# Nanobody design review: Corynebacterium Fic

The target is the cell filamentation protein Fic from Corynebacterium, possibly a single domain of it.

Target sequence: MTPEQLLLVAREFCAQHKVTVTNFGALVAAASLSTAKMEGIAIHGNRVQAARAMRDLLVAYPALNAHNDAFATVCARVYMEIEDRLSLR

Starting nanobody (VHH): QVQLVQSGGGLVQAGGSLRLSCAASVRISSLLSLGWYRQAPGKQRELVADIILGGGSNYADSGKGRFTISRDNAKNTVYLQMNRLKPEDTAVYYCHAITLSDEVRSAWGQGTQVTVSS

Folding the sequences together gives this model.
């Protein structure tokens, strides 16, 4: 998941929940974590673990002024849906 | 609750084309996903194509190259253009959406029969 993809999710979530992004660095960090690798091997053992790590990061390092637990859940779900579609190839 | 109203479908000869429509009660950009599933008799419901917020358009292999998903944001409508139809495409086609919320919910359209005769 790229920072651009996550920003699209954030903008729509914020519009629906009437909140604002206060920490764009948290969005970049969460997106980077979702694709993180060490020596060509994914840091997370599977996409579920990567989604959980993204969720936990956004809870601990909030991107929004409110509703960060809900936002973290939504972001992890969007990540899973994107990854599930890639597995169709 | 998101409401999904389908139109289109019907009987067509093999090699023919159909366009399915699905109108949502909310803006498409407010949904995590919106797309199409199908279920043939005796088979599991399967994804055909969808649009994911942040993830673009996605296609199952069974219709890839023949099926095109598109949207009209002004009408809150998604379309499935199905070309070069085969008898194995015969199924009930369901529009499906997932909401963008902490209480992730799915909504299903009423279903439409697509029958492809040889």
């Amino acid at each position: 998941m790229t920072p651009e993809q996550l920003l699209l999710v954030a903008r729509e979530f914020c519009a629906q929940h009437k909140v604002t992004v206060t920490n764009f660095g948290a969005l970049v960090a969460a997106a980077s974590l979702s694709t993180a690798k060490m020596e060509g091997i994914a840091i997370h053992g599977n996409r579920v673990q990567a989604a959980r790590a993204m969720r936990d990061l956004l809870v601990a390092y909030p991107a929004l002024n409110a509703h960060n637990d809900a936002f973290a859940t939504v972001c992890a779900r969007v990540y899973m849906e994107i990854e599930d579609r890639l597995s169709l190839r | 609750q998101v409401q999904l109203v389908q139109s289109g479908g019907g009987l067509v000869q093999a090699g023919g084309s159909l366009r399915l429509s699905c109108a949502a009660s909310v803006r498409i950009s407010s949904l995590l996903s919106l797309g199409w599933y199908r279920q043939a008799p005796g088979k599991q419901r399967e994804l055909v194509a969808d649009i994911i917020l942040g993830g673009g358009s996605n296609y199952a292999d069974s219709g890839k190259g023949r099926f095109t998903i598109s949207r009209d944001n002004a009408k809150n409508t998604v379309y499935l253009q199905m070309n070069r139809l085969k008898p194995e495409d015969t199924a009930v086609y369901y529009c499906h959406a997932i909401t963008l919320s902490d209480e992730v919910r799915s909504a299903w359209g009423q279903g439409t029969q697509v029958t492809v005769s040889s």

The starting design sits against a mostly helical face of the target. In CDR1, L32 rests on target R77, V78 and E81, and the S30 backbone hydrogen-bonds to target Q16. In CDR2, I52 meets target E81, I82 and R85, L53 covers target V9 and E12, and D50 forms a salt bridge with target R85. In CDR3, L100 lies against target E12 and V74, with D102 at target A70 and V104 at target R77.

Every structure and outcome here is computed, and none is measured. Numbering runs sequentially along each chain rather than following an antibody scheme. Each step edits the nanobody and is compared with the parent, the best design up to that point.

## Step 1: L32F/L100I

L32F/L100I is computed to be favorable and becomes the parent. The pose shifts. In CDR1, F32 trades target R77 and E81 for Q5, V9 and I82 while keeping V78, so the larger ring plausibly bridges hydrophobic side chains on neighboring helices. In CDR3, I100 keeps target E12, exchanges V74 for V9 and gains a backbone hydrogen bond to Q16. Binder S30 loses its own bond to target Q16 and settles against E12. The two edits share the credit.

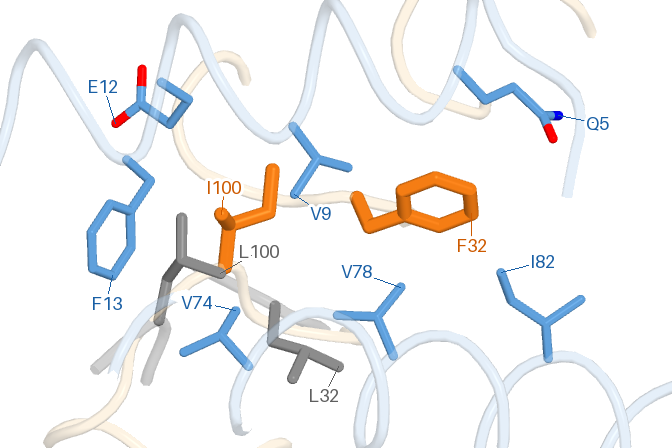
L32F and L100I near target Q5, V9, E12, V78 and I82, with old side chains gray, new ones orange and target residues blue. In every panel, a dashed line is a polar contact in that particular model; the text counts only contacts that most of the models share.

## Step 2: S30R/I100Q

S30R/I100Q scores far below the parent, which is kept. The variant cannot be placed with confidence. In the parent, S30 lies against target E12 and I100 against V9 and E12. Arginine might seem a natural partner for that glutamate, but it needs room, and glutamine puts a polar group where isoleucine covered a valine.

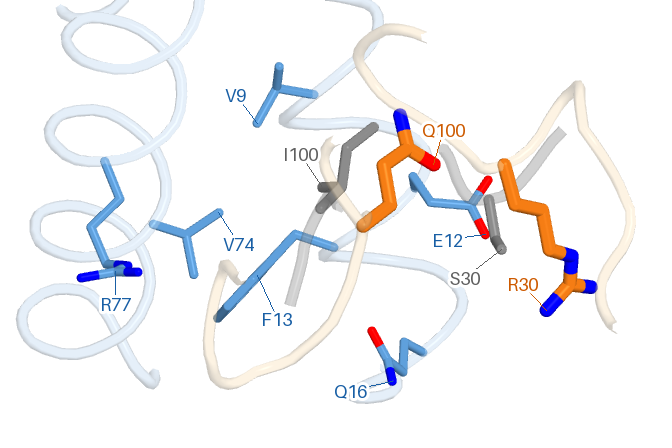
S30R and I100Q with target V9, E12, F13 and Q16.

## Step 3: D50Q/I52L/V104T

D50Q/I52L/V104T outperforms the parent in silico and replaces it. All three sites end up peripheral. In CDR2, Q50 gives up the salt bridge and only grazes target R85, while L52 loses isoleucine's faint contacts with target Q5 and R85. In CDR3, T104 brushes target R77 just as valine did. Elsewhere, I100 gains target F13, which may improve hydrophobic burial, but the edited residues' own contacts do not explain the gain.

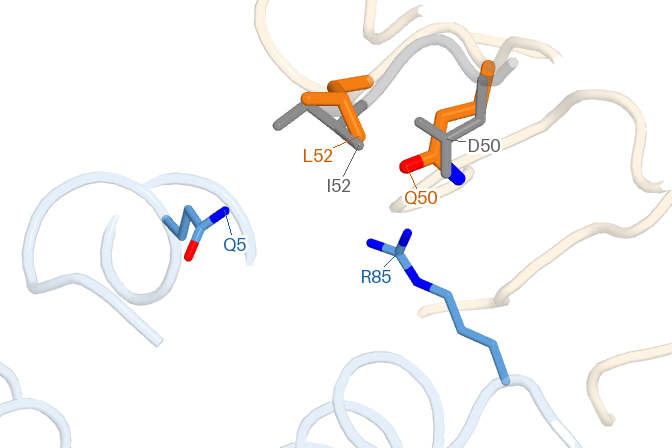
D50Q and I52L with target Q5 and R85.

## Step 4: G54L/T99V

G54L/T99V is predicted to be very harmful and is dropped. No reliable pose emerges. In the parent, G54 in CDR2 skims target L8, and T99 in CDR3 hydrogen-bonds to target R77 through both backbone and side chain. Valine removes that hydroxyl, while leucine may crowd the target or strain a turn that depends on glycine.

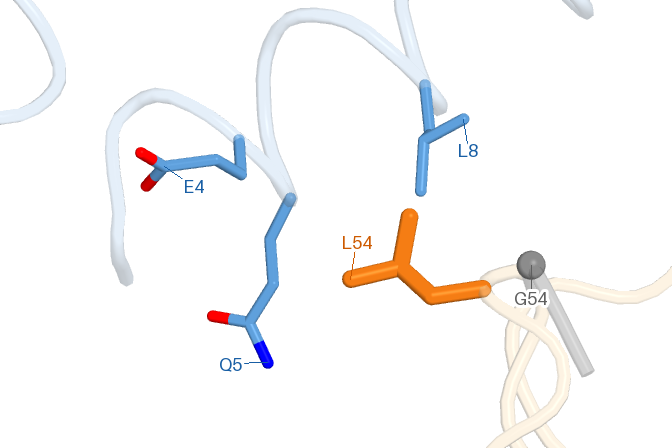
G54L with target E4, Q5 and L8, the variant laid onto the parent's pose.

## Step 5: G54Y/I98H

With G54Y/I98H, the design scores well below the parent, and its placement is uncertain. I98 in CDR3 normally nestles against target V78, E81 and I82. A polar histidine ring probably suits this largely nonpolar spot poorly, though the bulk of tyrosine at binder position 54 could also be responsible.

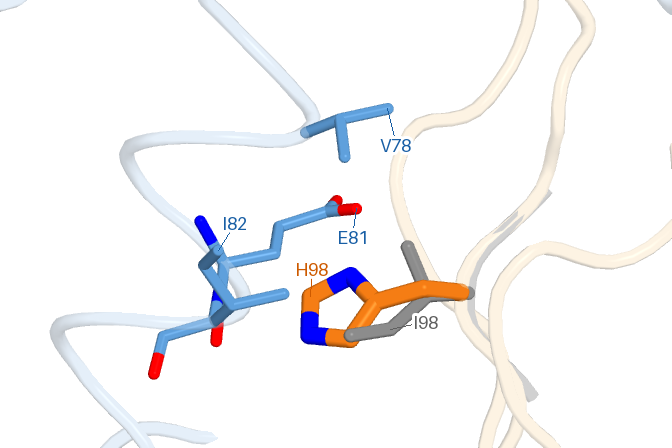
I98H with target V78, E81 and I82, the variant laid onto the parent's pose.

## Step 6: F32Y/T99E

F32Y/T99E is computed to be strongly unfavorable. Y32 keeps phenylalanine's contacts and adds a hydrogen bond to target Q5. E99, despite its complementary charge, loses the bonds to target R77 and only grazes V78. Binder I98 also loses target V78, and I100 loses F13. New contacts at the edges apparently fail to offset a looser CDR3.

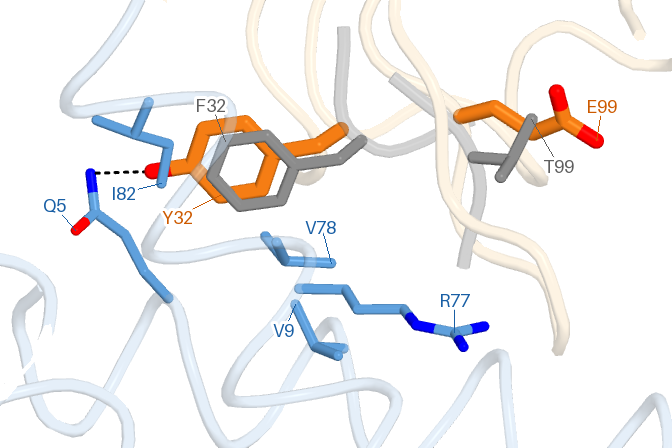
F32Y and T99E with target Q5, V9, R77, V78 and I82.

## Step 7: F32Y/G54F/T99D

F32Y/G54F/T99D underperforms badly in silico. With no dependable pose, the cause is unclear. The edits add a hydroxyl near the target's V9, V78 and I82 patch, replace the CDR2 glycine with a ring, and again offer target R77 an acid in place of threonine.

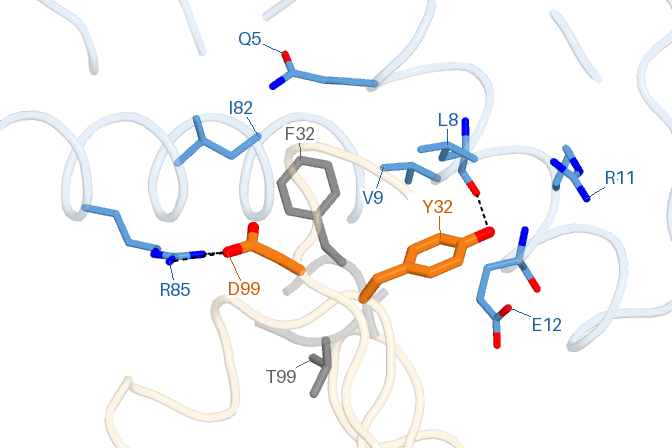
F32Y and T99D with target Q5, L8, V9, I82 and R85.

## Step 8: S30I/I98V/D102G

The prediction for S30I/I98V/D102G is a large loss, with no settled binding geometry. Valine shortens the side chain that reaches target V78, E81 and I82. Glycine removes the CDR3 aspartate that hydrogen-bonds to target H17 and touches A70, and isoleucine adds bulk beside target E12. Any of these could contribute.

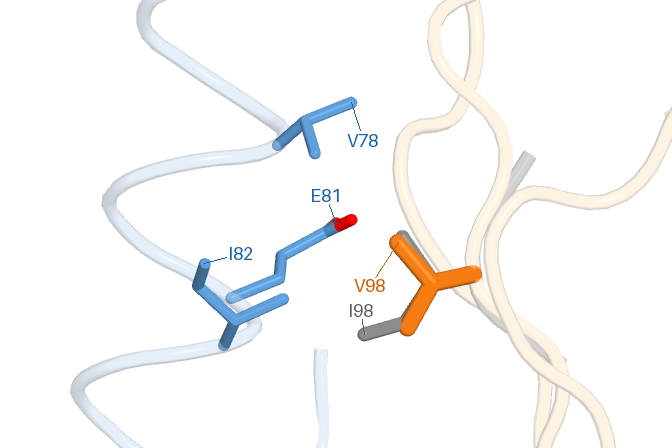
I98V with target V78, E81 and I82, the variant laid onto the parent's pose.

## Step 9: S30T/I100L/D102E

S30T/I100L/D102E scores far below the parent, although each edit is conservative. T30 still meets target E12. L100 keeps target V9 and E12 but loses F13, and the longer E102 merely brushes target H17, without the hydrogen bond. Binder I98 loses target V78, while T99 and S106 lose hydrogen bonds to R77. Small changes in shape seem enough to unseat CDR3.

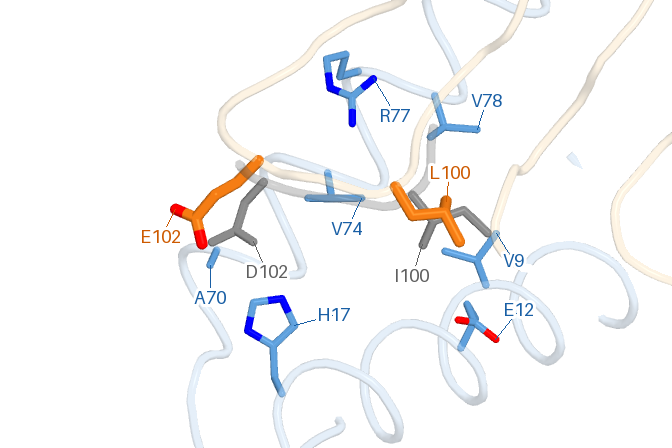
I100L and D102E with target V9, E12, H17, A70 and R77.

## Step 10: L53M/I98T

L53M/I98T is predicted to do substantial harm, leaving no trustworthy pose. L53 in CDR2 normally covers target L8 and V9, which flexible methionine may do less snugly. Threonine keeps the branching of I98 but is shorter and polar, a likely mismatch for target V78 and I82.

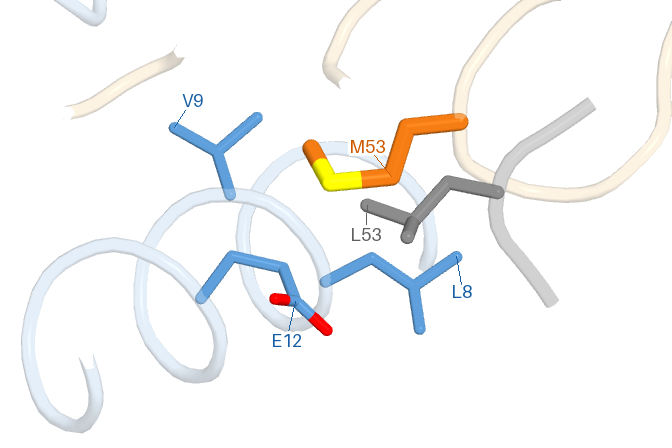
L53M with target L8, V9 and E12.

## Step 11: S30R/I100F

In silico, S30R/I100F falls well short of the parent and docks without confidence. Phenylalanine keeps binder position 100 hydrophobic, but may not fit where isoleucine meets target V9, E12 and F13. Because S30R is also present, as in step 2, the arginine could account for both losses.

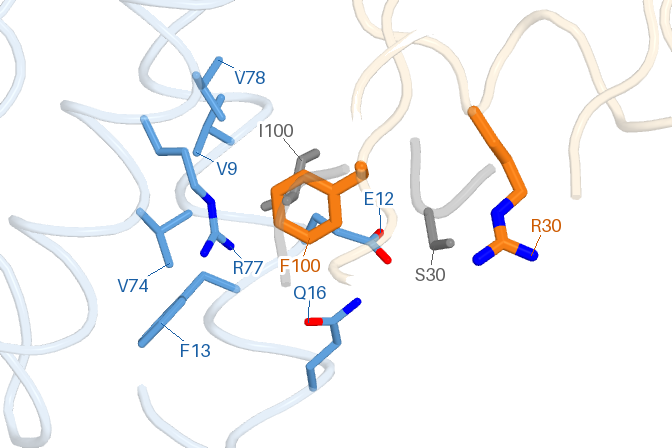
S30R and I100F with target V9, E12, F13 and Q16.

## Step 12: S30A/T99A/D102L

S30A/T99A/D102L is predicted to be harmless, scoring about level with the parent, which stays. A30 makes only glancing contact with target E12 and Q16, and A99 loses the bonds to target R77. L102 gives up target H17 but spreads over A70, T73 and V74, with a backbone hydrogen bond to R77. Binder H96 also gains a hydrogen bond to target R85. These gains may offset the losses, which include I100's contact with target F13, so the T99 and D102 side chains appear replaceable in the right combination.

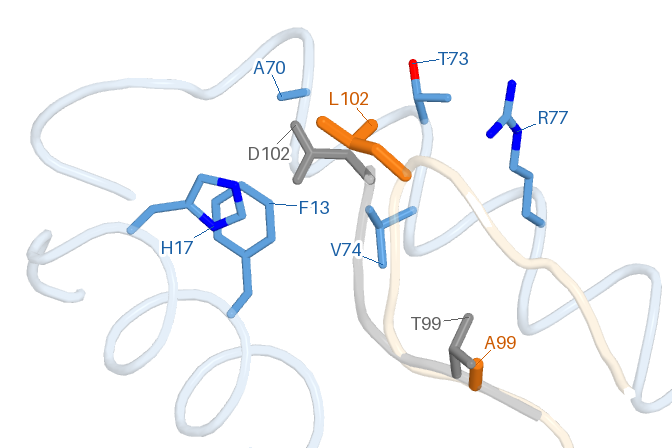
T99A and D102L with target H17, A70, T73, V74 and R77.

## Step 13: Q50W/S101A/S106Y

Q50W/S101A/S106Y is computed to be highly unfavorable. The pose shifts, and W50 lies against target R85 and L88. In CDR3, A101 loses the backbone bond to target R77, and Y106 keeps serine's hydrogen bond to E81 but not the one to R77. Binder F32 leaves target Q5 and V9, and I98 leaves V78. Extra contact with the target's terminal loop seems to come at the expense of the helical patch.

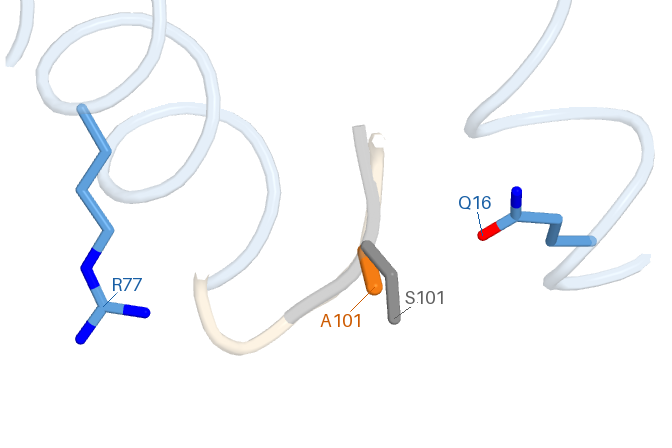
S101A with target Q16 and R77.

## Step 14: F32L/G54L/I98V

F32L/G54L/I98V underperforms by a wide margin in silico. The binder moves: L32 touches target L8, V9 and V78 but loses Q5 and I82, L54 lands on A70 and V74, and V98 abandons V78, E81 and I82 for E12. Binder L53 also leaves target L8 and V9. The smaller side chains at 32 and 98 may no longer hold the original register.

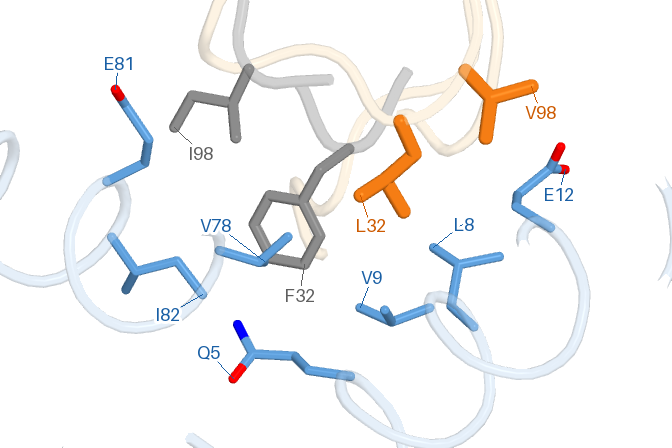
F32L and I98V with target L8, V9, E12, V78 and I82.

## Step 15: F32Y/S101R/S106R

F32Y/S101R/S106R scores much lower than the parent, and no convincing complex forms. Both CDR3 serines normally hydrogen-bond to target R77, S101 through its backbone. Arginines there would plausibly crowd and repel that residue, though the added hydroxyl at binder position 32 may contribute too.

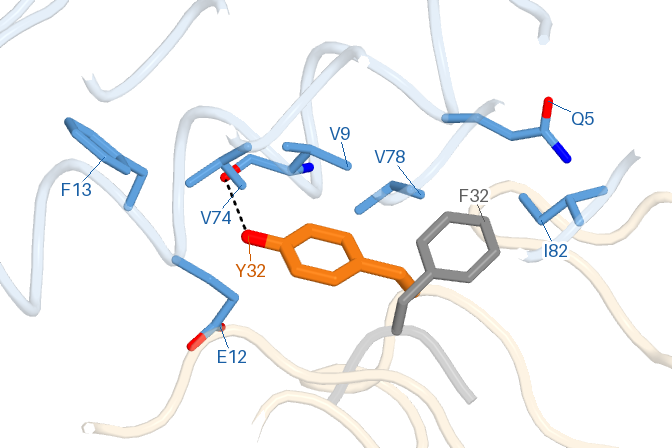
F32Y with target Q5, V9, V78 and I82.

## Step 16: S30P/T99V/I100F

Computation finds S30P/T99V/I100F strongly unfavorable. The binder adopts a different pose, in which neither P30 nor V99 keeps a lasting contact. F100 leaves target E12 and F13 to lie against L8, V9 and V78, partly where F32 sat. The ring finds hydrophobic partners, but apparently at the cost of the parent's arrangement.

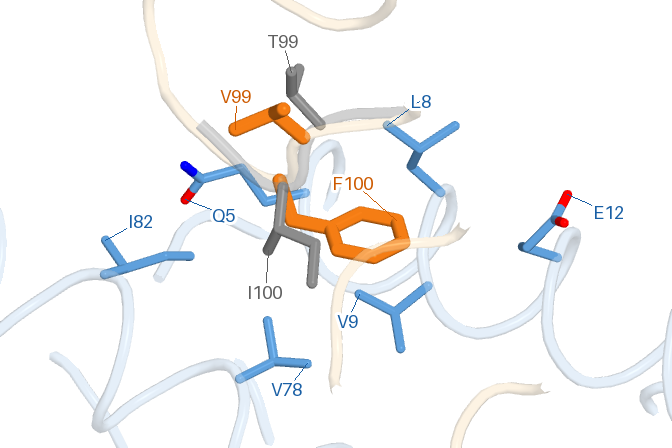
T99V and I100F with target L8, V9, E12 and V78, the parent laid onto the new pose.

## Step 17: F32L/G54L

F32L/G54L is predicted to be severely harmful, and its pose is unresolved. This is step 14 with I98 intact, so I98V is not needed for a large loss. Losing the ring that spans target V9, V78 and I82, adding a side chain beside target L8, or both, probably explains it.

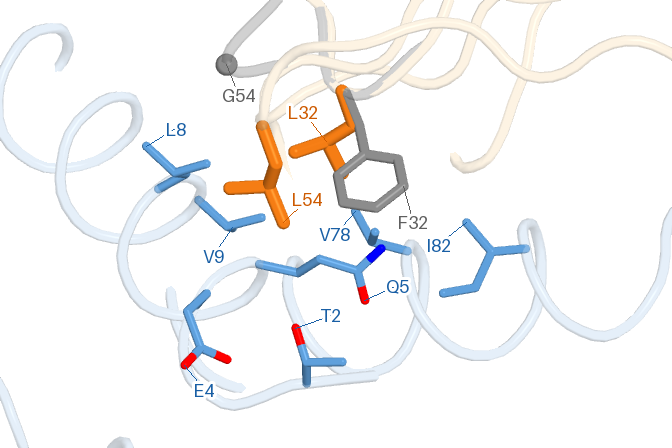
F32L and G54L with target Q5, L8, V9, V78 and I82, the variant laid onto the parent's pose.

## Step 18: F32W/S106F

The F32W/S106F variant scores far below the parent and finds no credible placement. Tryptophan may be too large for the space between target V9, V78 and I82, while phenylalanine removes the hydroxyl that S106 offers target R77 and E81.

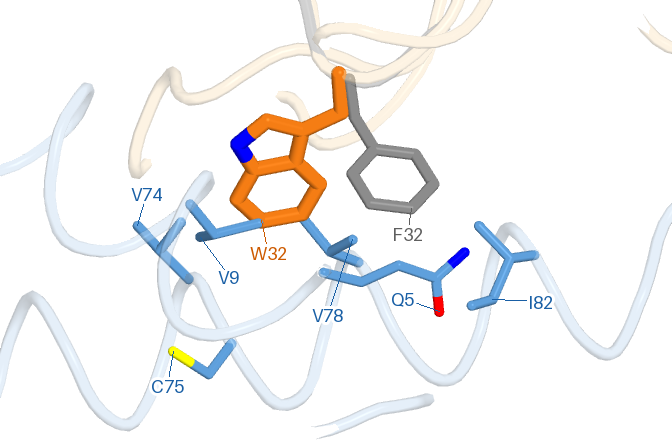
F32W with target Q5, V9, V78 and I82, the variant laid onto the parent's pose.

## Step 19: S30L/L53M

S30L/L53M is computed to be markedly unfavorable, with no well-defined pose. Leucine brings nonpolar bulk to the acidic target E12, and methionine again replaces the branched side chain over target L8 and V9. Neither edit can be singled out.

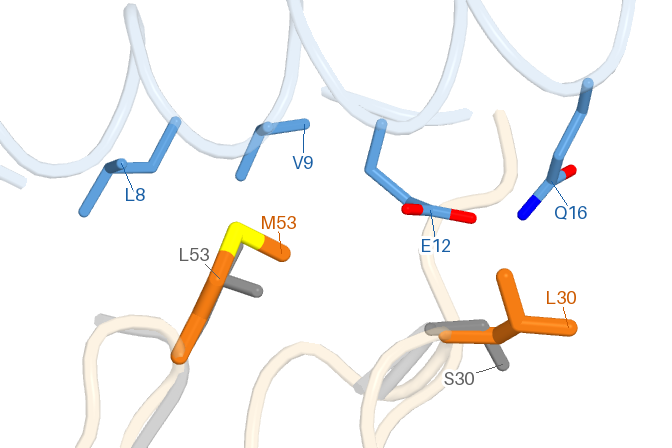
S30L and L53M with target L8, V9, E12 and Q16, the variant laid onto the parent's pose.

## The resulting design

The best design is the one from step 3, carrying L32F/D50Q/I52L/L100I/V104T. It scores far above the starting nanobody, and its predicted interface is moderately confident.

Final sequence: QVQLVQSGGGLVQAGGSLRLSCAASVRISSLFSLGWYRQAPGKQRELVAQILLGGGSNYADSGKGRFTISRDNAKNTVYLQMNRLKPEDTAVYYCHAITISDETRSAWGQGTQVTVSS

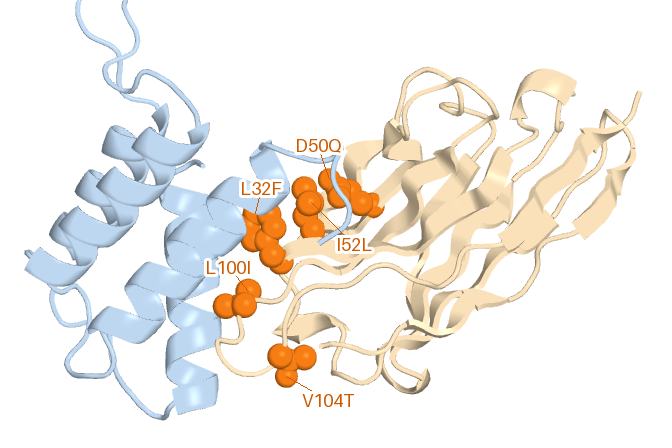
The whole final complex, with the target pale blue, the binder pale orange and side chains that differ from the start as orange spheres.

## What this target wants

The predictions favor close hydrophobic coverage of the target's helices. Binder F32 spans target V9, V78 and I82, I98 meets V78, E81 and I82, I100 covers V9, E12 and F13, and L53 covers L8 and V9. Shape appears to matter, with phenylalanine preferred at 32, isoleucine at 98 and 100, and leucine at 53. Because edits always come in groups, these preferences are inferences.

Around that core, the models favor small polar CDR3 residues, with T99, S101 and S106 hydrogen-bonding to target R77 and S106 also to E81. Binder position 102 can hold aspartate against target H17 or, alongside S30A/T99A, leucine against A70, T73 and V74. At the target's terminal loop, framework Y37 meets R85, and framework R45 and W108 meet L88. The salt bridge from binder position 50 appears dispensable.

The predictions argue against anything larger than serine at binder position 30, bulky replacements for G54, acids at 99, arginines beside target R77, and large side chains at 106. They favor preserving the hydrophobic core over gaining contacts at its rim.